Editing a minibinder against a Mycobacteriaceae thioesterase

The binder covered an exposed strand edge on a thioesterase from Mycobacteriaceae, together with the helix face beside it and a nearby loop. In the 63-residue starting design, the first strand paired with that edge, the helix reached toward the loop, and later strands lay across the target's helix. Every structure and binding outcome described here came from computation, not experiment.

Target sequence: MPWAAYRFVRDVVPSAEEGHLHNLKIAAVLFDARNAYVTEEVGIGWEPLRASGRGLIMRRLEIDFENEVPAGVALKVGVRAAARSRKAMIFDEAIWQVDPPVAVAVARSVHLVVHVGAPGAIELPEDVVERFEAYEGRRLTGPG

Starting binder: MKSRMIIELSEEQLRDAFNNGKSIKPIRYIDEDGEELEAELVMRDDNILSVFDPDTGEYIELN

Backbone model:
Amino acid sequence: MPWAAYRFVRDVVPSAEEGHLHNLKIAAVLFDARNAYVTEEVGIGWEPLRASGRGLIMRRLEIDFENEVPAGVALKVGVRAAARSRKAMIFDEAIWQVDPPVAVAVARSVHLVVHVGAPGAIELPEDVVERFEAYEGRRLTGPG
Amino acid sequence: MKSRMIIELSEEQLRDAFNNGKSIKPIRYIDEDGEELEAELVMRDDNILSVFDPDTGEYIELN
Repeated sequence: MPWAAYRFVRDVVPSAEEGHLHNLKIAAVLFDARNAYVTEEVGIGWEPLRASGRGLIMRRLEIDFENEVPAGVALKVGVRAAARSRKAMIFDEAIWQVDPPVAVAVARSVHLVVHVGAPGAIELPEDVVERFEAYEGRRLTGPG
Repeated sequence: MKSRMIIELSEEQLRDAFNNGKSIKPIRYIDEDGEELEAELVMRDDNILSVFDPDTGEYIELN
């Protein structure tokens, strides 16, 4: 199954007013899944992060829409920390229809850490990176 | 037909969202028909960016 490459996978059955799933709705599925990945499984709480003056903020999201999906169809969504640079976390994300098991969307997002006292993004705090590494069971390296 | 959406924020938008907790708008994306559309990103209370659906007037939720 294509989602076997992901440790974090969730089942979702999104509703729609029309007979098919709108691209914005697909994007929202990714947002919700990424939040659950970070807060529920990786265990980075937004309140402790903000209390230290930090935020993990999406800089960029690219979504390739592979196949249209009828509303009410069972999907799987996967999220994983794939890579890092000095300042950026890179996430791989995907949505599949369960039956047949085909890609609905394939995405990559770039997140930065900002700090209340800094004019721009800061170097990734190693305590944050280590939480993702612990969950994924590997060290994160550059995109290439 | 395959299509692509790209959402990208400037450093100003990132700083503003973090410091003020306000929505980040407008954003632009290319829909499945190749049309450029506008939507609203919103910083929710827990640092989650959400997409506002202008057609329904609601934030897009799974629940």

Each round edited the best design so far, called the parent, and was compared with it.

Round 1 combined Ser3Arg, Phe18Trp and Glu32Arg, and underperformed in silico. The parent's Phe18, in its helix, nestled among target residues including Arg50, Ile57, Val114 and Val116. Tryptophan may have been too large there, but the variant could not be placed reliably, leaving the cause open.

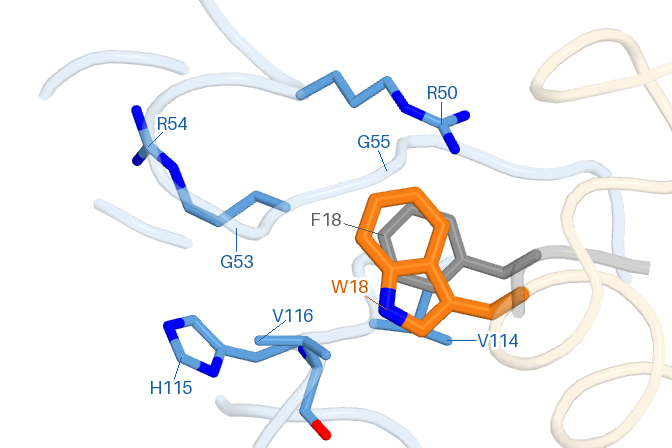
Phe18Trp, with the old side chain gray, the new one orange, and target residues including Arg50, Val114 and Val116 blue. The close-ups each come from a single predicted structure, whose polar contacts are dashed; the text goes by what most predictions agree on, which may be fewer bonds.

In round 2, Ser3Tyr, Met5Pro and Ile6Trp had a negative predicted effect. Binder Met5 had made a backbone hydrogen bond with target Ile63. Proline lacks an amide hydrogen and suits strands poorly, so it may have disrupted the pairing, although there was no dependable model to confirm this.

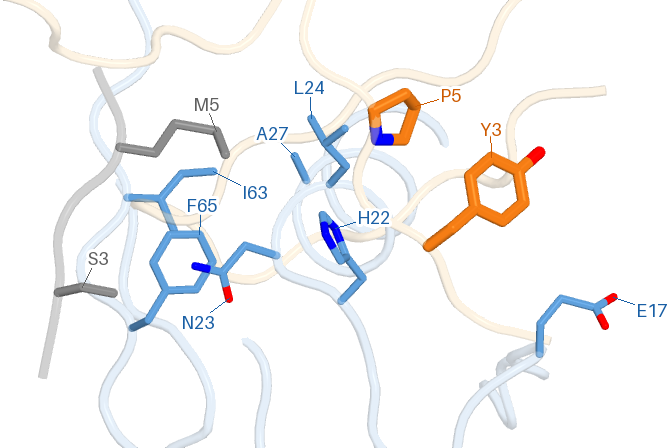
Met5Pro and Ser3Tyr, overlaid on the parent's pose, near target Asn23, Ile63 and Phe65.

Round 3, with Ile7Lys, Glu11Pro, Asp31Thr and Leu49Val, was disfavored by the calculation. Binder Ile7 had rested against target Met58 and Leu61, and binder Leu49 against Met58. A charge may fit that nonpolar patch badly, but the variant's placement was uncertain and no edit could be singled out.

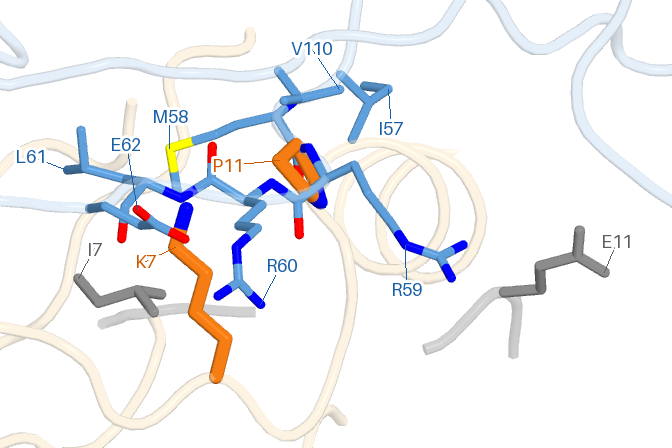
Ile7Lys and Glu11Pro, overlaid on the parent's pose, near target Met58, Arg59 and Leu61.

Round 4 made Ala39Tyr alone, which outperformed the parent in silico by a wide margin. Alanine, in the binder's third strand, had touched target Leu24. Tyrosine kept that contact and added a hydrogen bond to target His20, suggesting that a long ring with a polar tip could serve both neighbors. This design became the parent.

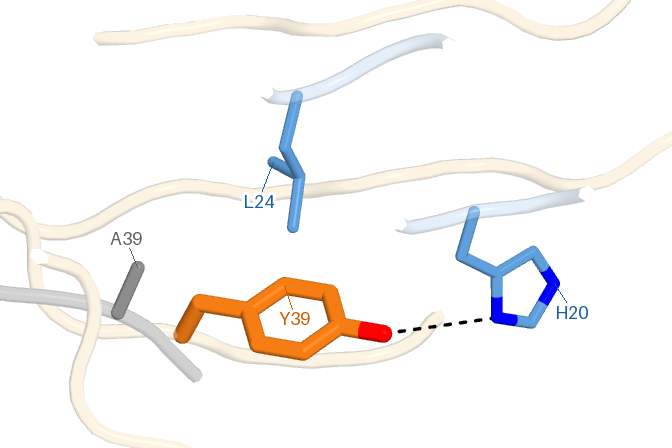
Ala39Tyr beside target His20 and Leu24.

Round 5's Arg4Lys, Ile6Asn and Leu49Lys were predicted to destabilize the complex greatly. Binder position 4 lost its salt bridges to target Glu62 and Asp64, and position 6 loosened against Glu62. Lys49 gave up leucine's packing on target Ala28 and Phe31, a surface probably too nonpolar for it.

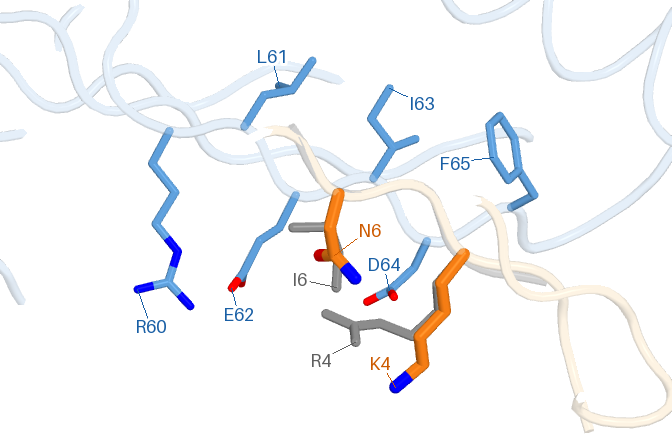
Arg4Lys and Ile6Asn along the target strand from Arg60 to Phe65.

In round 6, Met5Ile and Leu14Met were predicted to be helpful. Binder Ile5 dropped a contact with target Ala27 but held on to Ile63 and Phe65, while binder Met14 reached target Leu112 in addition to Ile57 and Arg59. Isoleucine's preference for strands or methionine's reach could explain the gain. Both were kept.

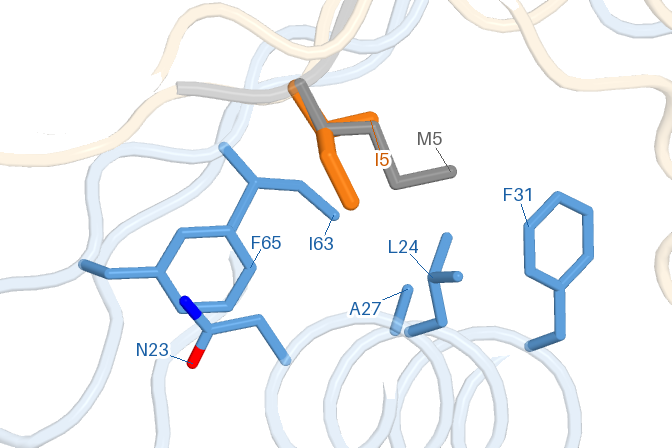
Met5Ile near target Ala27, Ile63 and Phe65.

Round 7 tested Asn47Ala, and the predicted effect was strongly negative. Both side chains, in the binder's fourth strand, only grazed target Asn35, so the direct contacts did not explain it. Elsewhere, binder Lys25 lost its contacts with target Phe31 and Met58, and binder Leu49 left target Ala28.

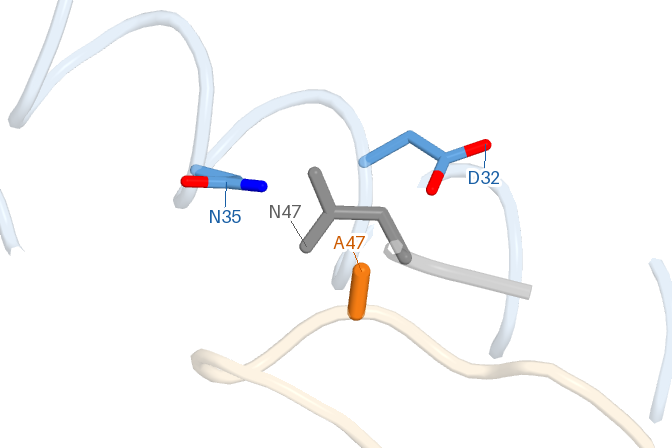
Asn47Ala near target Asp32 and Asn35, with the parent overlaid on the new pose.

Lys25Met, in round 8, was predicted to be harmless but no real improvement, and the parent stayed. The binder's lysine had lain against target Phe31 and Met58. Methionine kept only Phe31, while binder Ile7 picked up Met58, perhaps in compensation.

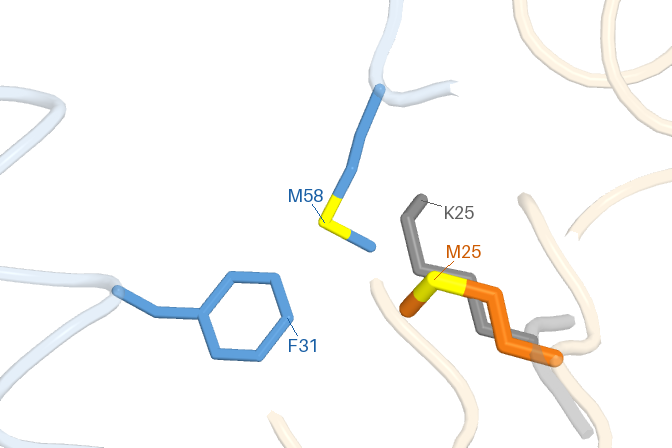
Lys25Met beside target Phe31 and Met58.

Round 9 brought Ser3Pro, Lys25Ala and Glu61Val, which the calculation favored. Binder Pro3 retained serine's backbone hydrogen bond and packing with target Phe65. Ala25 made no lasting target contact, and Val61, like the glutamate before it, only brushed the target's Lys25. Proline may have stiffened the loop leading into the paired strand, but its share was not isolated. All three were carried forward.

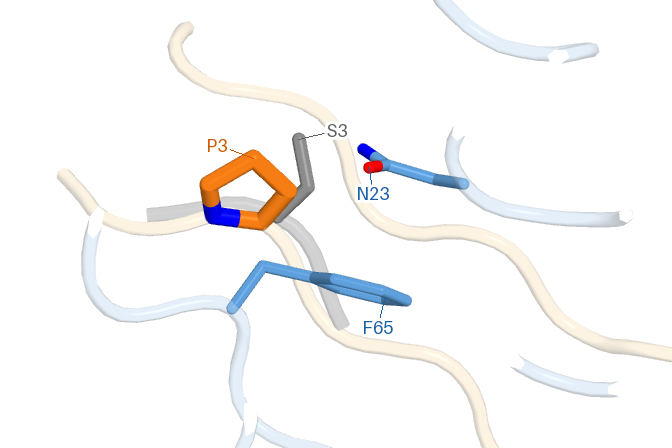
Ser3Pro near target Asn23 and Phe65.

In round 10, Arg4Lys and Glu11Asp were about neutral in silico, and the parent was unchanged. Binder Lys4 preserved the salt bridges to target Glu62 and Asp64, suggesting that either positive side chain could serve. Position 11 traded contact with target Gly120 for a salt bridge to Arg59.

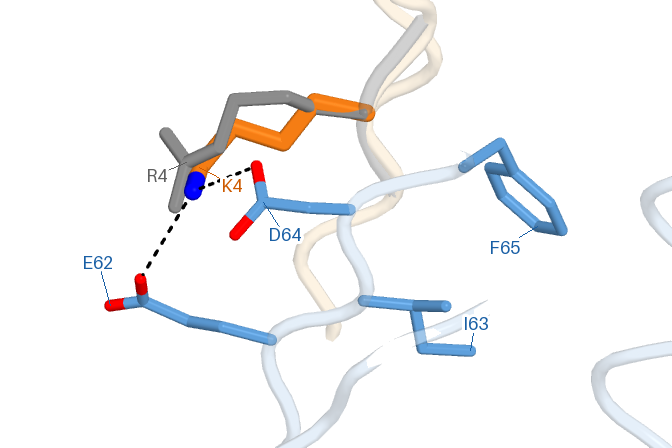
Arg4Lys beside target Glu62 and Asp64.

Round 11 combined Ile5Leu, Leu9Ala, Asn47Asp and Leu49Asp, and was predicted to be very harmful. The backbone bonds at binder positions 5 and 9 survived, but Leu5 lost target Leu24, Asp47 loosened against target Asn35, and Asp49 came away from target Ala28 and Phe31. A carboxylate facing those nonpolar residues was plausibly costly.

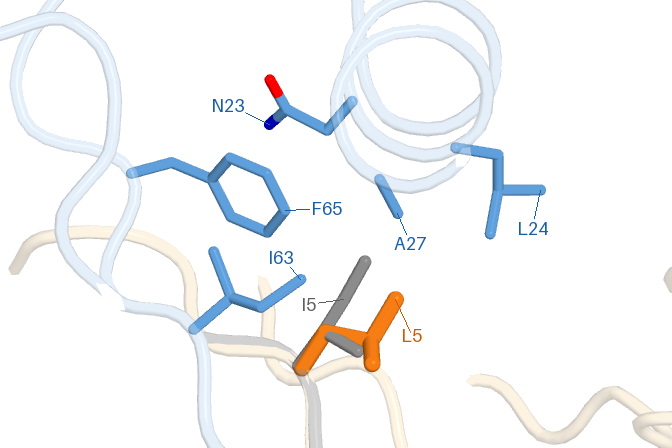
Ile5Leu near target Leu24, Ile63 and Phe65.

For round 12's Glu11Asp, Ala17Leu, Leu37His and Val42Ile, the predicted effect was positive. Binder Asp11 again exchanged target Gly120 for the Arg59 salt bridge. His37 lay against target His20 as leucine had, Leu17 only skimmed target Ile57, and position 42 stayed off the interface. The same bridge had accompanied no gain in round 10, so the contacts gave no clear explanation. All four edits entered the parent.

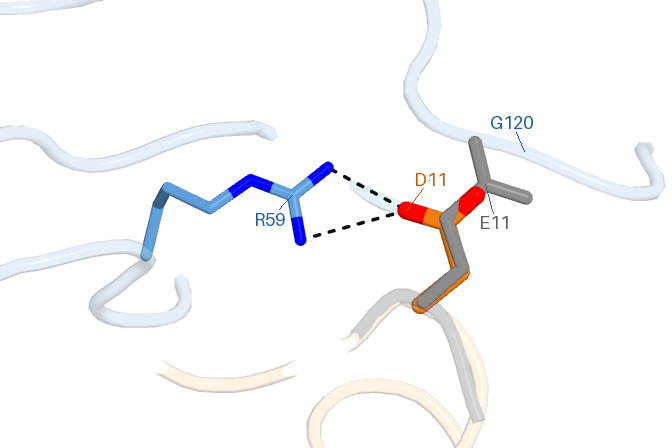
Glu11Asp near target Arg59 and Gly120.

Round 13, with Ile6Val and Leu49Gln, underperformed badly in silico. Binder Val6 maintained the contact with target Glu62, whereas Gln49 lost target Ala28 and Phe31. Position 49 was the likelier cause, suggesting that even an uncharged polar group was a poor substitute for leucine.

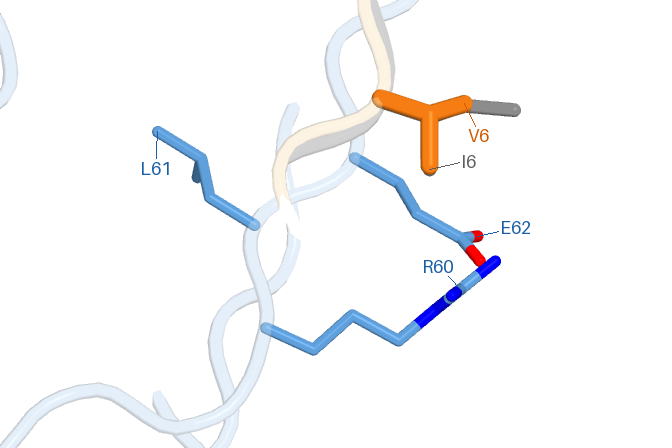
Ile6Val beside target Arg60, Leu61 and Glu62.

Round 14 made Leu9Phe, with little predicted effect, and the edit was not kept. The backbone bonds to target Arg59 persisted. The ring gained target Met58 as binder Ile7 lost it, possibly an even trade.

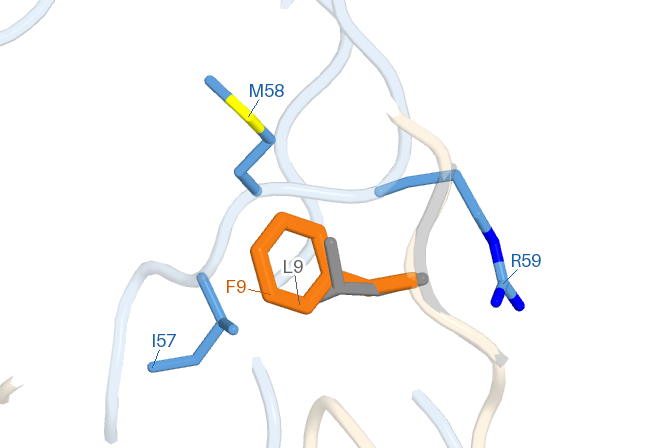
Leu9Phe beside target Ile57, Met58 and Arg59.

In round 15, Ile5Gln, Arg15Leu and Val51Leu were strongly disfavored by the calculation. Binder Gln5 kept its backbone bond but lost packing on target Asn23, Leu24 and Ile63. Leu15 touched target Val114 but could not replace arginine's hydrogen bonds to the backbone of target His115 and Ala118. Position 51 moved from target Leu24 to Phe31, and the whole binder shifted, making the loss hard to apportion.

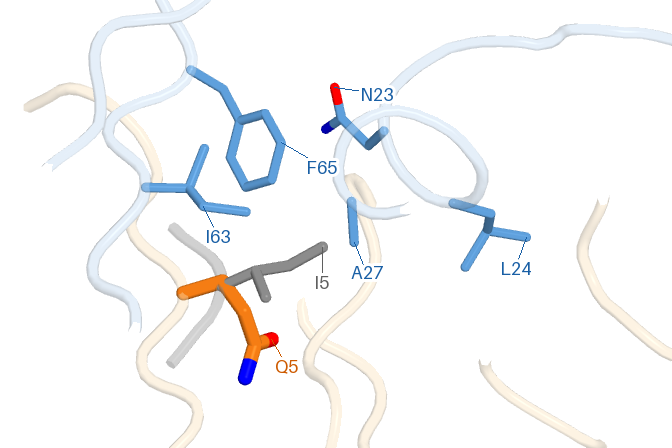
Ile5Gln near target Asn23, Leu24, Ile63 and Phe65.

Round 16's Ile6Ala, Tyr29His and Val51Arg were predicted to destabilize the complex severely. Binder Ala6 scarcely reached target Glu62. His29 kept the hydrogen bond to target Asn23 but lost tyrosine's packing on His20 and Asn23. Arg51 still met target Leu24, now bringing a charge to a nonpolar contact. Thinner packing and that charge may both have contributed.

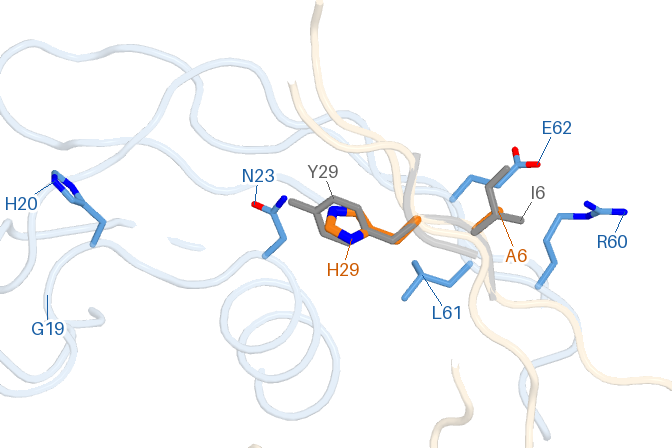
Tyr29His and Ile6Ala near target His20, Asn23 and Glu62.

The best design came from round 12 and far outperformed the start in silico. It carried Ser3Pro, Met5Ile, Glu11Asp, Leu14Met, Ala17Leu, Lys25Ala, Leu37His, Ala39Tyr, Val42Ile and Glu61Val, and its interface was modelled with confidence.

Final binder: MKPRIIIELSDEQMRDLFNNGKSIAPIRYIDEDGEEHEYELIMRDDNILSVFDPDTGEYIVLN

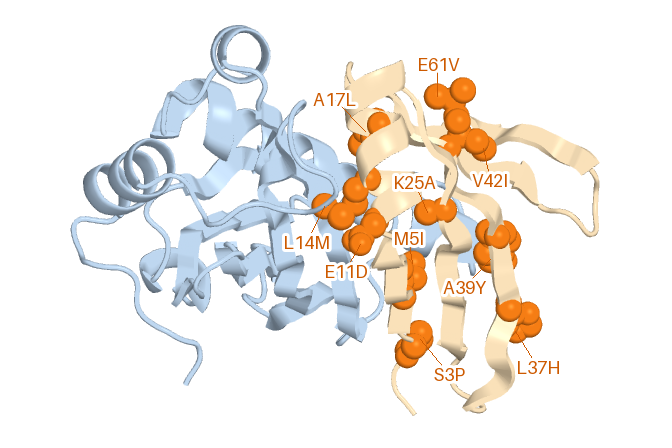
The final complex, with the target pale blue, the binder pale orange, and side chains that differ from the start as orange spheres.

Against this target, the predictions favored a binder whose backbone at positions 3, 5, 7 and 9 paired with target Phe65, Ile63, Leu61 and Arg59. Isoleucines at 5, 6 and 7 supplied packing, a positive side chain at 4 met target Glu62 and Asp64, and binder Glu8 met target Arg60. In the binder's helix, the favored design had nonpolar Met14 and Phe18 against the target's strands, with Arg15 bonding to the backbone of target His115 and Ala118.

Over the target's helix, the clearest predicted gain was tyrosine at binder position 39, spanning target His20 and Leu24. The calculation also preferred asparagine to alanine at 47, and favored designs that kept Leu49 on target Ala28 and Phe31 and Val51 on target Leu24. The main thing to avoid was a polar or charged residue at 49, which accompanied a large predicted loss each time, though always alongside other edits. Combined edits also argued, less firmly, against proline or glutamine at 5, lysine at 7, tryptophan at 18, and larger side chains at 51.